# Mutating a minibinder against a cyclic nucleotide-binding domain-containing protein

The target is a cyclic nucleotide-binding domain-containing protein, of which the sequence used here may be a single domain.

Target sequence: MHYQVININENLSQLSELWSPKVVGEINDFQFKLVKIAGDFIWHEHQGADKVFIVLEGEMFIAFRDGQVKISKGEMFIVPGGAEQKPFAEKECHIMLVEPKGAVNSGGTESE

The starting binder is a helical miniprotein of 64 residues.

Starting sequence: RKLSPRDYYNIAQNLKRQVEQGINVEEVKKIMRKVYESFIERNGKDKSERAIQARRIMEEVLAQ

Computed backbone of the complex, before any changes:
């Protein structure tokens, strides 16, 4: 087994498109993805899967039907599975997503 | 800020790749339908290359 350090900033620098996630690591059944986002996504939900948002640069919001959260650089938030949500950012925001393999999400949830 | 036609194209490409992987295809299609409805409301008359490409991808996936 080779031990390798994953450089988050190096992987972020390889992202040239918004809303285009890159899987940078996996632990058991979970994937770690990097994505750059900007703009108002759509209302949606992910069946049966909790999802972690970690803000690495900038800030974002997630609207829910009964409230809203702001996630700033250095913060994380766990969206419960089945919660209807609308992620949005006024300016480009760099985030890491953590979620199970095969979990569907529209904000950059793709298995490599 | 509104999603641009390029943003919709990137989102549609991502969802299409998930359908191609064959995991949770029906759930991916549900999300694609919501993305498509948003796209049509905001960009349905947009003739730019990215808007045409995004629309084609979304309609192709939803027709499967």
């Amino acid at each position: 087994m080779h031990y390798q350090v994953i450089n988050i900033n190096e992987n972020l620098s390889q992202l040239s498109e918004l809303w285009s996630p890159k899987v940078v690591g996996e632990i058991n059944d979970f994937q770690f993805k990097l994505v750059k986002i900007a703009g108002d996504f759509i209302w949606h939900e992910h069946q049966g899967a909790d999802k972690v948002f970690i803000v690495l640069e900038g800030e974002m919001f997630i609207a829910f039907r009964d409230g809203q959260v702001k996630i700033s650089k250095g913060e994380m938030f766990i969206v419960p599975g089945g919660a209807e949500q609308k992620p949005f950012a006024e300016k480009e925001c760099h985030i890491m997503l953590v979620e199970p393999k095969g979990a569907v999400n529209s904000g950059g949830t793709e298995s490599e | 800020r509104k999603l641009s036609p390029r943003d919709y194209y990137n989102i549609a490409q991502n969802l299409k790749r998930q359908v191609e992987q064959g995991i949770n295809v029906e759930e991916v299609k549900k999300i694609m339908r919501k993305v498509y409805e948003s796209f049509i409301e905001r960009n349905g008359k947009d003739k730019s290359e990215r808007a045409i490409q995004a629309r084609r991808i979304m309609e192709e996936v939803l027709a499967q």

The site consists mostly of target loops: Glu17 to Pro21, Ala38 to Gln47, and a stretch near the C-terminus. All structures and changes in binding described here are computed, not measured. Each design mutates the baseline, the best binder so far, which is initially the starting sequence.

## Contacts along the first two helices

Design 1 is R6L/V35W. Binder Arg6, in helix 1, forms a salt bridge with target Glu17, and binder Val35, in helix 2, rests on target Phe41 and Ile42. Predicted binding goes down sharply, and the complex cannot be modelled reliably. Leucine cannot pair with a charge and tryptophan may be too bulky, so either could be responsible.

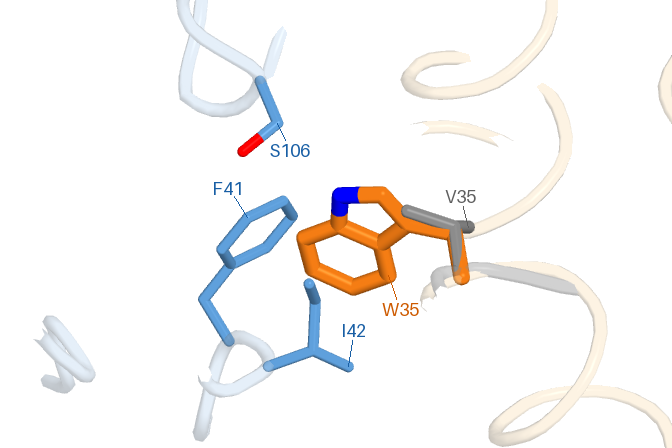
V35W overlaid on the baseline pose near target Phe41 and Ile42, with the old side chain in gray, the new one in orange and target residues in blue. Throughout, dashed lines are the polar contacts of just the one model drawn; the text goes by what most predictions agree on, which may be fewer bonds.

Design 2 is D7R/N24Q. Binder Asp7 lies against target Trp19, while Asn24, in the loop after helix 1, hydrogen-bonds to the backbone of target Gly102 and touches Val104. The variant's computed affinity is far lower than the baseline's, and its placement is uncertain. Both side chains grow and one reverses its charge, but their effects cannot be separated.

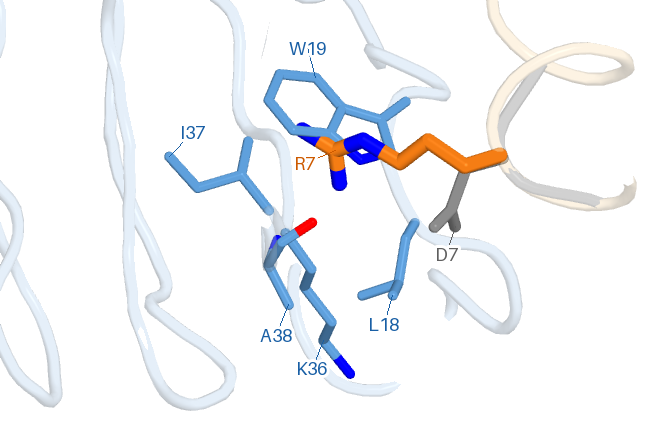
D7R overlaid on the baseline pose near target Leu18, Trp19 and Lys36.

Design 3, N24E/I31V, changes the same asparagine along with binder Ile31, a helix 2 residue that packs against target Val104 and Ser106. The complex is expected to form less readily. Glu24 finds no stable partner, and Val31 keeps only Ser106. Glutamate cannot donate a hydrogen bond as asparagine does, and valine has less reach, so both may contribute.

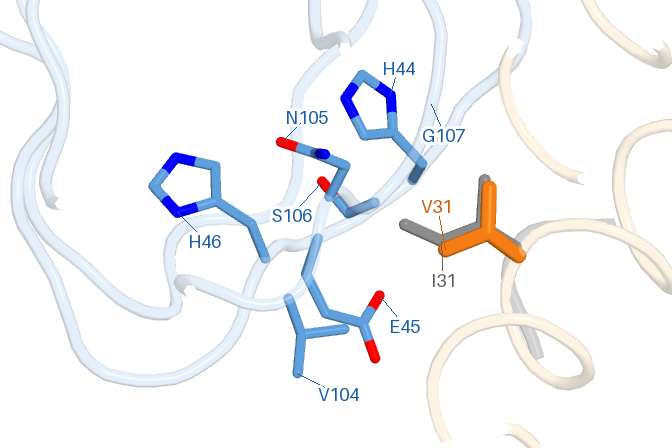
I31V with target His44, Val104 and Ser106.

Design 4 is N14Q/Q18L/R42F. Binder Asn14 rests on target Pro21, binder Gln18 hydrogen-bonds to target Thr109 and the Asn105 backbone, and binder Arg42 grazes target Asp40. This sequence is predicted to bind much more loosely, with no dependable binding mode. Leucine's inability to make the hydrogen bonds of Gln18 is one possible cause.

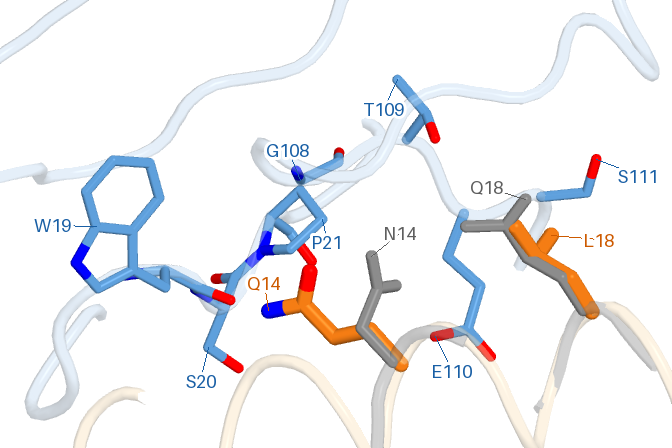
N14Q/Q18L overlaid on the baseline pose near target Pro21, Thr109 and Glu110.

## Helix 2 and the target's Ile42–His44 segment

Design 5 is I31R/K34Y. Binder Ile31 contacts target Val104 and Ser106, and binder Lys34 only brushes target Ile42, Trp43 and His44. Modelled binding falls steeply, and no credible arrangement emerges. Arginine puts a long, charged side chain at a packing position, which may be costly, though the tyrosine could also interfere.

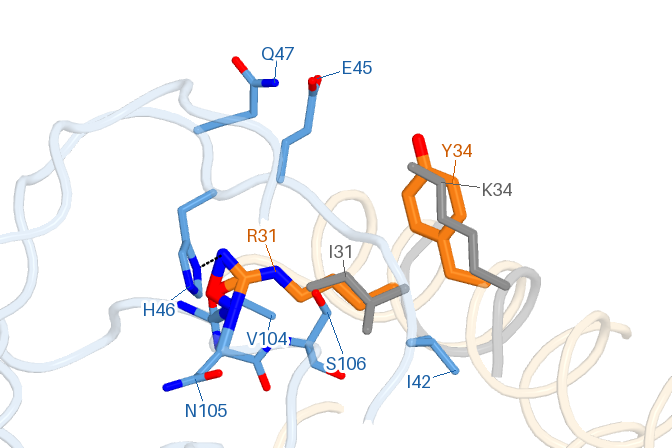
I31R/K34Y with target Ile42, His46 and Val104.

Design 6, D7W/K34Y, pairs the same tyrosine with a replacement for binder Asp7, the neighbor of target Trp19. Predicted affinity is far below the baseline's, and the binder's position is again unresolved. Tyr34 is common to designs 5 and 6, which makes it a suspect, but a large ring at position 7 might also crowd the interface.

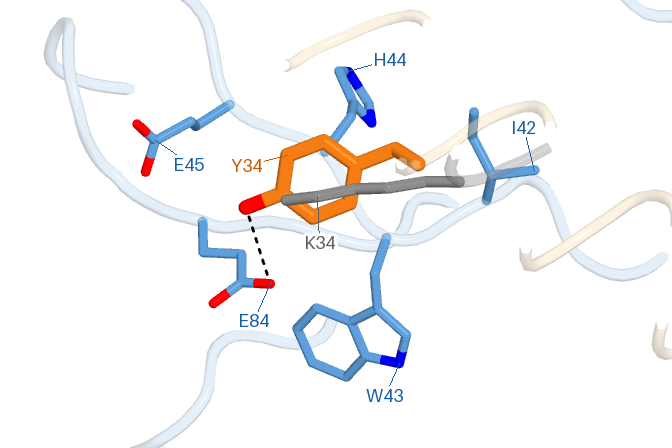
K34Y with target Ile42, Trp43 and His44.

Design 7 is K34L/S38D. Binder Lys34 makes only glancing contact with target Ile42 to His44, as binder Ser38 does with Ile42. The complex is predicted to form more readily, and this design becomes the baseline. Leu34 packs against target Ile42 and His44, Asp38 settles on Ile42, and binder Glu27 gains contact with target His46. Leucine plausibly suits this surface by offering a nonpolar side chain without tyrosine's bulk, although the two mutations share the credit.

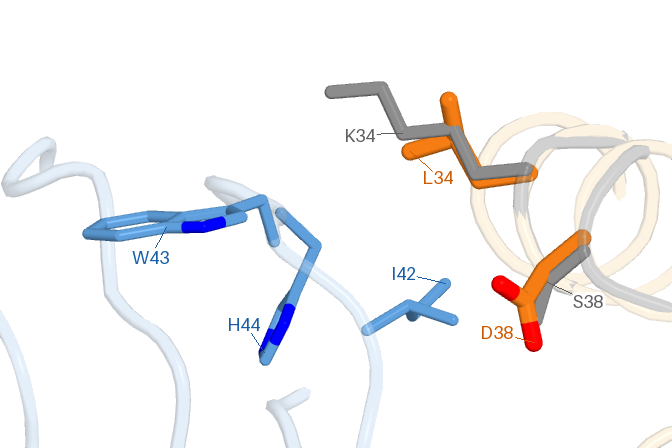
K34L/S38D with target Ile42, Trp43 and His44.

## Around target Trp19, Phe41 and Gln47

Design 8 is D7S/E27R. Binder Asp7 sits on target Trp19, and binder Glu27 touches target His46 and Val104 while hydrogen-bonding to the Gln47 backbone. The sequence binds far more loosely in the model. Ser7 still meets Trp19, but Arg27 only skims Gln47 and Val104, the binder shifts, and its Arg1 leaves target Ala38. The charge reversal, which removes a hydrogen-bond acceptor, is a likely contributor.

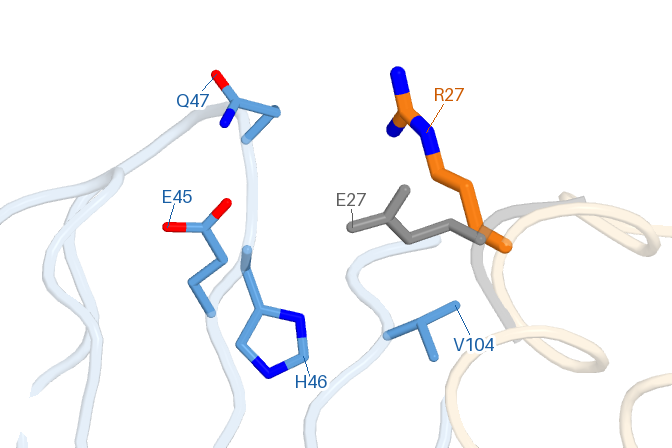
E27R with target His46, Gln47 and Val104.

Design 9 is I11N/L34K. Binder Ile11 packs against target Trp19 and Phe41, and binder Leu34 against Ile42 and His44. Computed binding drops heavily, leaving no trustworthy structure. The starting binder docks with Lys34, so suspicion falls more on Asn11, a polar amide facing two aromatic rings.

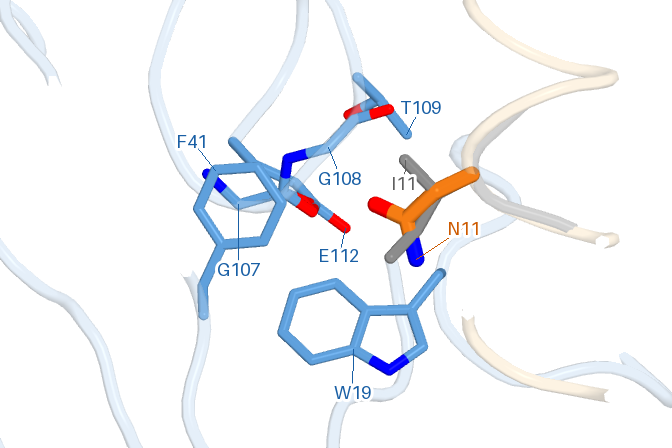
I11N overlaid on the baseline pose near target Trp19 and Phe41.

Design 10 is Q18G/E27A/V28A. In this baseline, binder Gln18 lies against target Glu110, binder Glu27 engages target His46, Gln47 and Val104, and binder Val28 also touches Val104. The variant's expected affinity is lower. Gly18 and Ala28 have no lasting contacts, and Ala27 retains only Val104. Shortening these side chains probably gives up useful contact area, and glycine may also loosen helix 1.

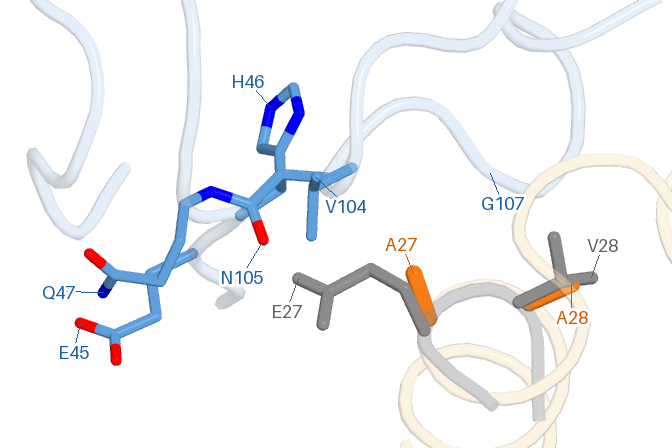
E27A/V28A with target His46, Gln47 and Val104.

Design 11, I11F/L34A, returns to binder Ile11, on target Trp19 and Phe41, and binder Leu34, on Ile42 and His44. The complex is predicted to form far less readily, and its geometry is undetermined. Phenylalanine may not fit the space that isoleucine fills, while alanine is probably too short to replace leucine's packing.

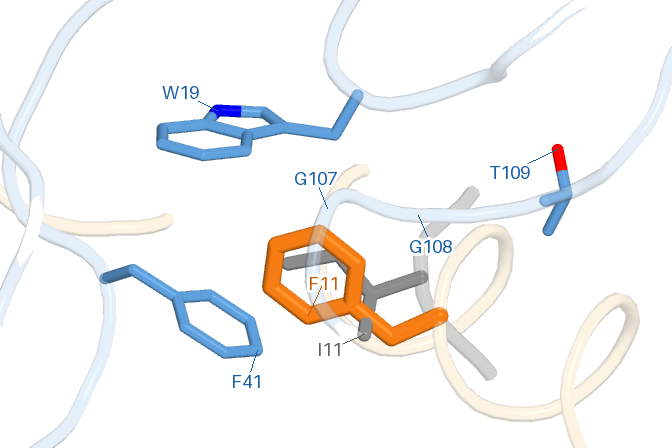
I11F with target Trp19, Phe41 and Thr109.

## The surface near target His44

Design 12 is I31F/D38S. Binder Ile31 now rests on target His44, and binder Asp38 on target Ile42. This sequence is computed to bind much more loosely. Phe31 reaches target Phe41, Ile42, His44, Asn105 and Glu110, but Ser38 hardly meets Ile42. Binder Arg1 and Leu3 lose target Gly39, and binder Glu27 loses His46. The ring may make its contacts at the expense of the fit elsewhere, though the loss of Asp38 could matter too.

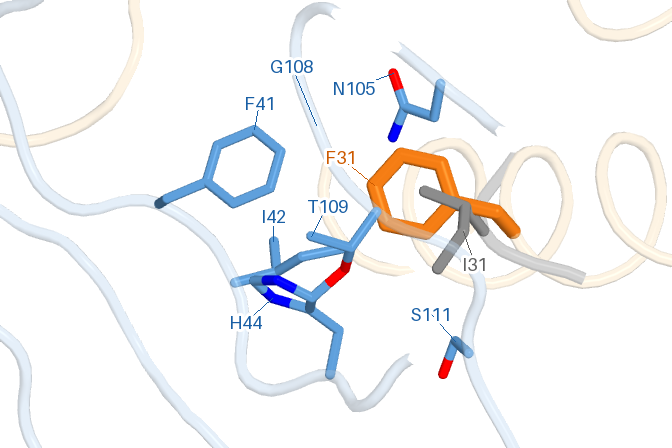
I31F with target Phe41, Ile42 and His44.

Design 13 is Q18E/V28T/I31L. The original binder residues touch target Glu110, Val104 and His44, respectively. Predicted binding goes up, and all three mutations enter the baseline. Glu18 forms a salt bridge with target Lys33, and Leu31 packs against both Phe41 and His44. Thr28 has no persistent contact, and binder Glu27 loses His46. The new charge pair and leucine's fit are both plausible sources of the gain.

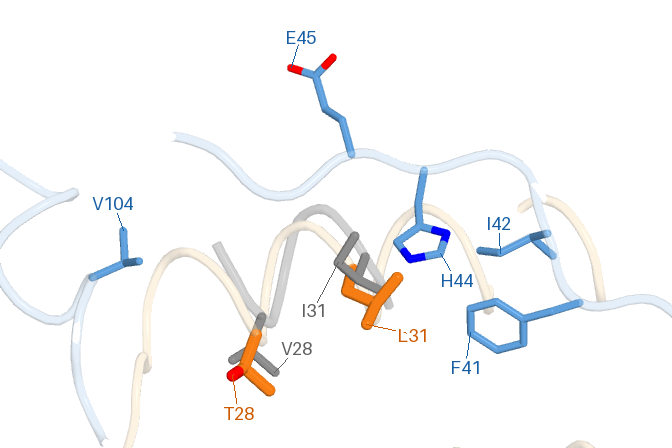
I31L/V28T with target Phe41, His44 and Val104.

## The binder's N-terminus and the loop after helix 1

Design 14 is R1K/D7E. Binder Arg1 rests on target Gly39 and hydrogen-bonds through its backbone to Asp40, while binder Asp7 touches target Trp19. Modelled affinity is lower than the baseline's. Lys1 preserves the same contacts and Glu7 adds target Leu18, but binder Leu3 loses Gly39 and binder Asn10 loses Trp19. Although both mutations keep their charge, they seem to disturb neighboring packing.

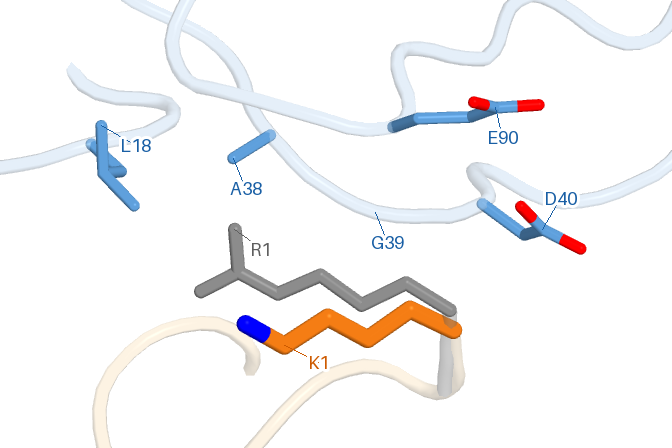
R1K with target Ala38, Gly39 and Asp40.

Design 15, R1Y/E27F, replaces binder Arg1, beside target Gly39 and Asp40, and binder Glu27, which bonds to the target Gln47 backbone and touches Val104. The complex is expected to form less readily. Tyr1 keeps the backbone bonds and adds target Ala38 and Glu90. Phe27 lies against target Gln47 and Gly107 but cannot replace the hydrogen bond, which may outweigh the added packing.

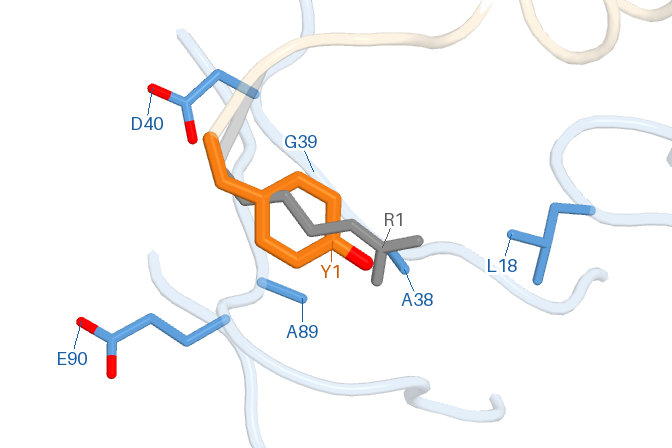
R1Y with target Gly39, Asp40 and Glu90.

Design 16 is N24A/V35I. Binder Asn24 packs against target Gly102 and Val104 in this baseline, and binder Val35 against target Ile42. The sequence is predicted to bind about as tightly as before, and it is not carried forward. Ala24 keeps only Gly102, Ile35 adds Phe41, and binder Leu3 loses target Gly39. Small gains and losses may cancel.

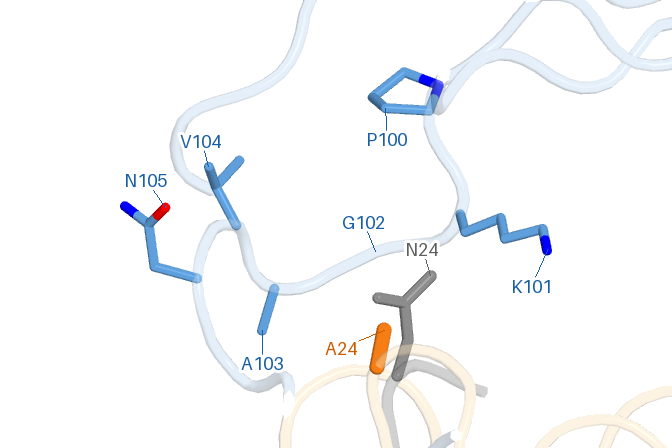
N24A with target Lys101, Gly102 and Val104.

## Around target Pro21 and Lys33

Design 17 is N14Y/E49K. Binder Asn14 touches target Pro21, whereas binder Glu49, in helix 3, has no regular contact with the target. Computed binding goes up, making this the new baseline. Tyr14 packs against Pro21 and hydrogen-bonds to target Lys33. Binder Asn10 gains packing on target Glu17, and binder Ile23 and Asn24 engage target Lys101, while Leu3 loses packing on Gly39 and Asn24 on Gly102. Aromatic rings pack well on proline, so tyrosine is the likelier cause. Lys49 stays clear of the target, but an indirect effect is possible.

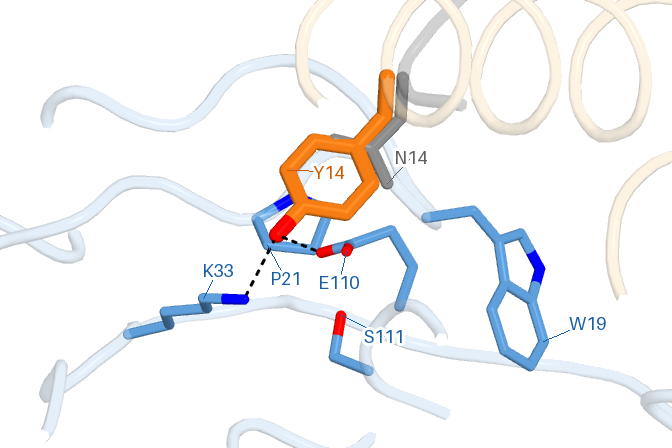
N14Y with target Trp19, Pro21 and Lys33.

Design 18 is N10W/I11Y. Binder Asn10 hydrogen-bonds to target Glu17 and the Leu18 backbone and touches Trp19, while binder Ile11 contacts Trp19 and Phe41. The variant's predicted affinity is far lower. Trp10 keeps only Glu17, and Tyr11 adds Pro21 and a backbone hydrogen bond to Trp19. The binder shifts, and its Leu31 loses Phe41. Two adjacent rings probably demand more room than this surface offers.

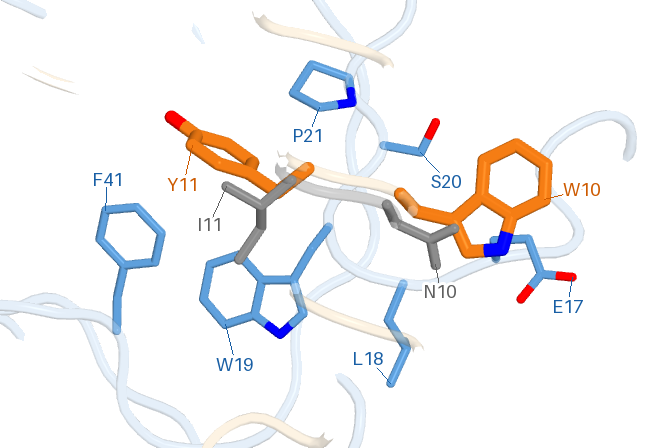
N10W/I11Y with target Glu17, Trp19 and Phe41.

Design 19 is I23D/L31H. Binder Ile23 lies against target Lys101, and binder Leu31 against target Phe41, His44 and Glu110. The complex forms less readily in the prediction. Asp23 only grazes Lys101 and Gly102. His31 leaves Phe41, touching His44 and His46 and bonding to the Glu45 backbone. Binder Glu27 trades packing on Gln47 for packing and a hydrogen bond with His46, and the binder Glu18 salt bridge to target Lys33 disappears. The new polar contacts apparently do not repay the lost packing and charge pair.

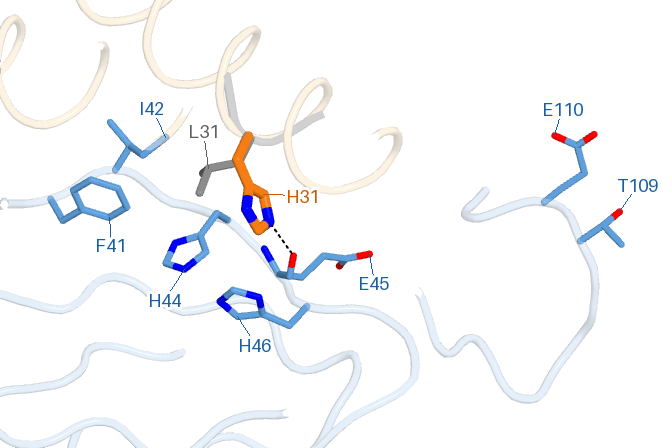
L31H with target Phe41, His44 and Glu45.

## The complete interface

The best binder is design 17, which carries N14Y/Q18E/V28T/I31L/K34L/S38D/E49K. It is predicted to bind far better than the starting sequence, with a confidently modelled interface.

Final sequence: RKLSPRDYYNIAQYLKREVEQGINVEETKKLMRLVYEDFIERNGKDKSKRAIQARRIMEEVLAQ

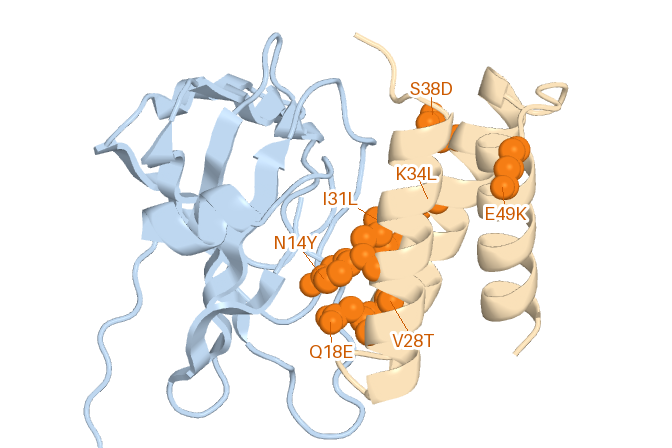
The final complex, with the target in pale blue, the binder in pale orange and the side chains that differ from the start as orange spheres.

The predictions favor medium-sized aliphatic side chains against the target's Trp19 and its Phe41 to His44 segment. The binder supplies Leu3 and Ile11 at Trp19 and Phe41, Leu31 at Phe41 and His44, Leu34 at His44, and valine or perhaps isoleucine at position 35, beside Ile42.

Around this core, the models favor specific polar partners: binder Arg6 and Asn10 for target Glu17, and binder Glu18 and Tyr14 for target Lys33, with the tyrosine ring on Pro21. Binder Arg1 holds the target's Asp40 backbone, Asp7 lies on Trp19, Glu27 on Gln47 and Asp38 on Ile42. In the binder's loop, Ile23 rests on target Lys101 and Asn24 bonds to the nearby backbone, although alanine is tolerated there alongside V35I.

The predictions disfavor aromatic residues at binder positions 10, 11, 31, 34 and 35, polar or smaller residues at 11, 31 and 34, and replacement of Asp7 or Glu27. Every design combines mutations, so these preferences are inferred from patterns. Extra contacts at one position are no guarantee of better predicted binding, particularly when they come with losses elsewhere.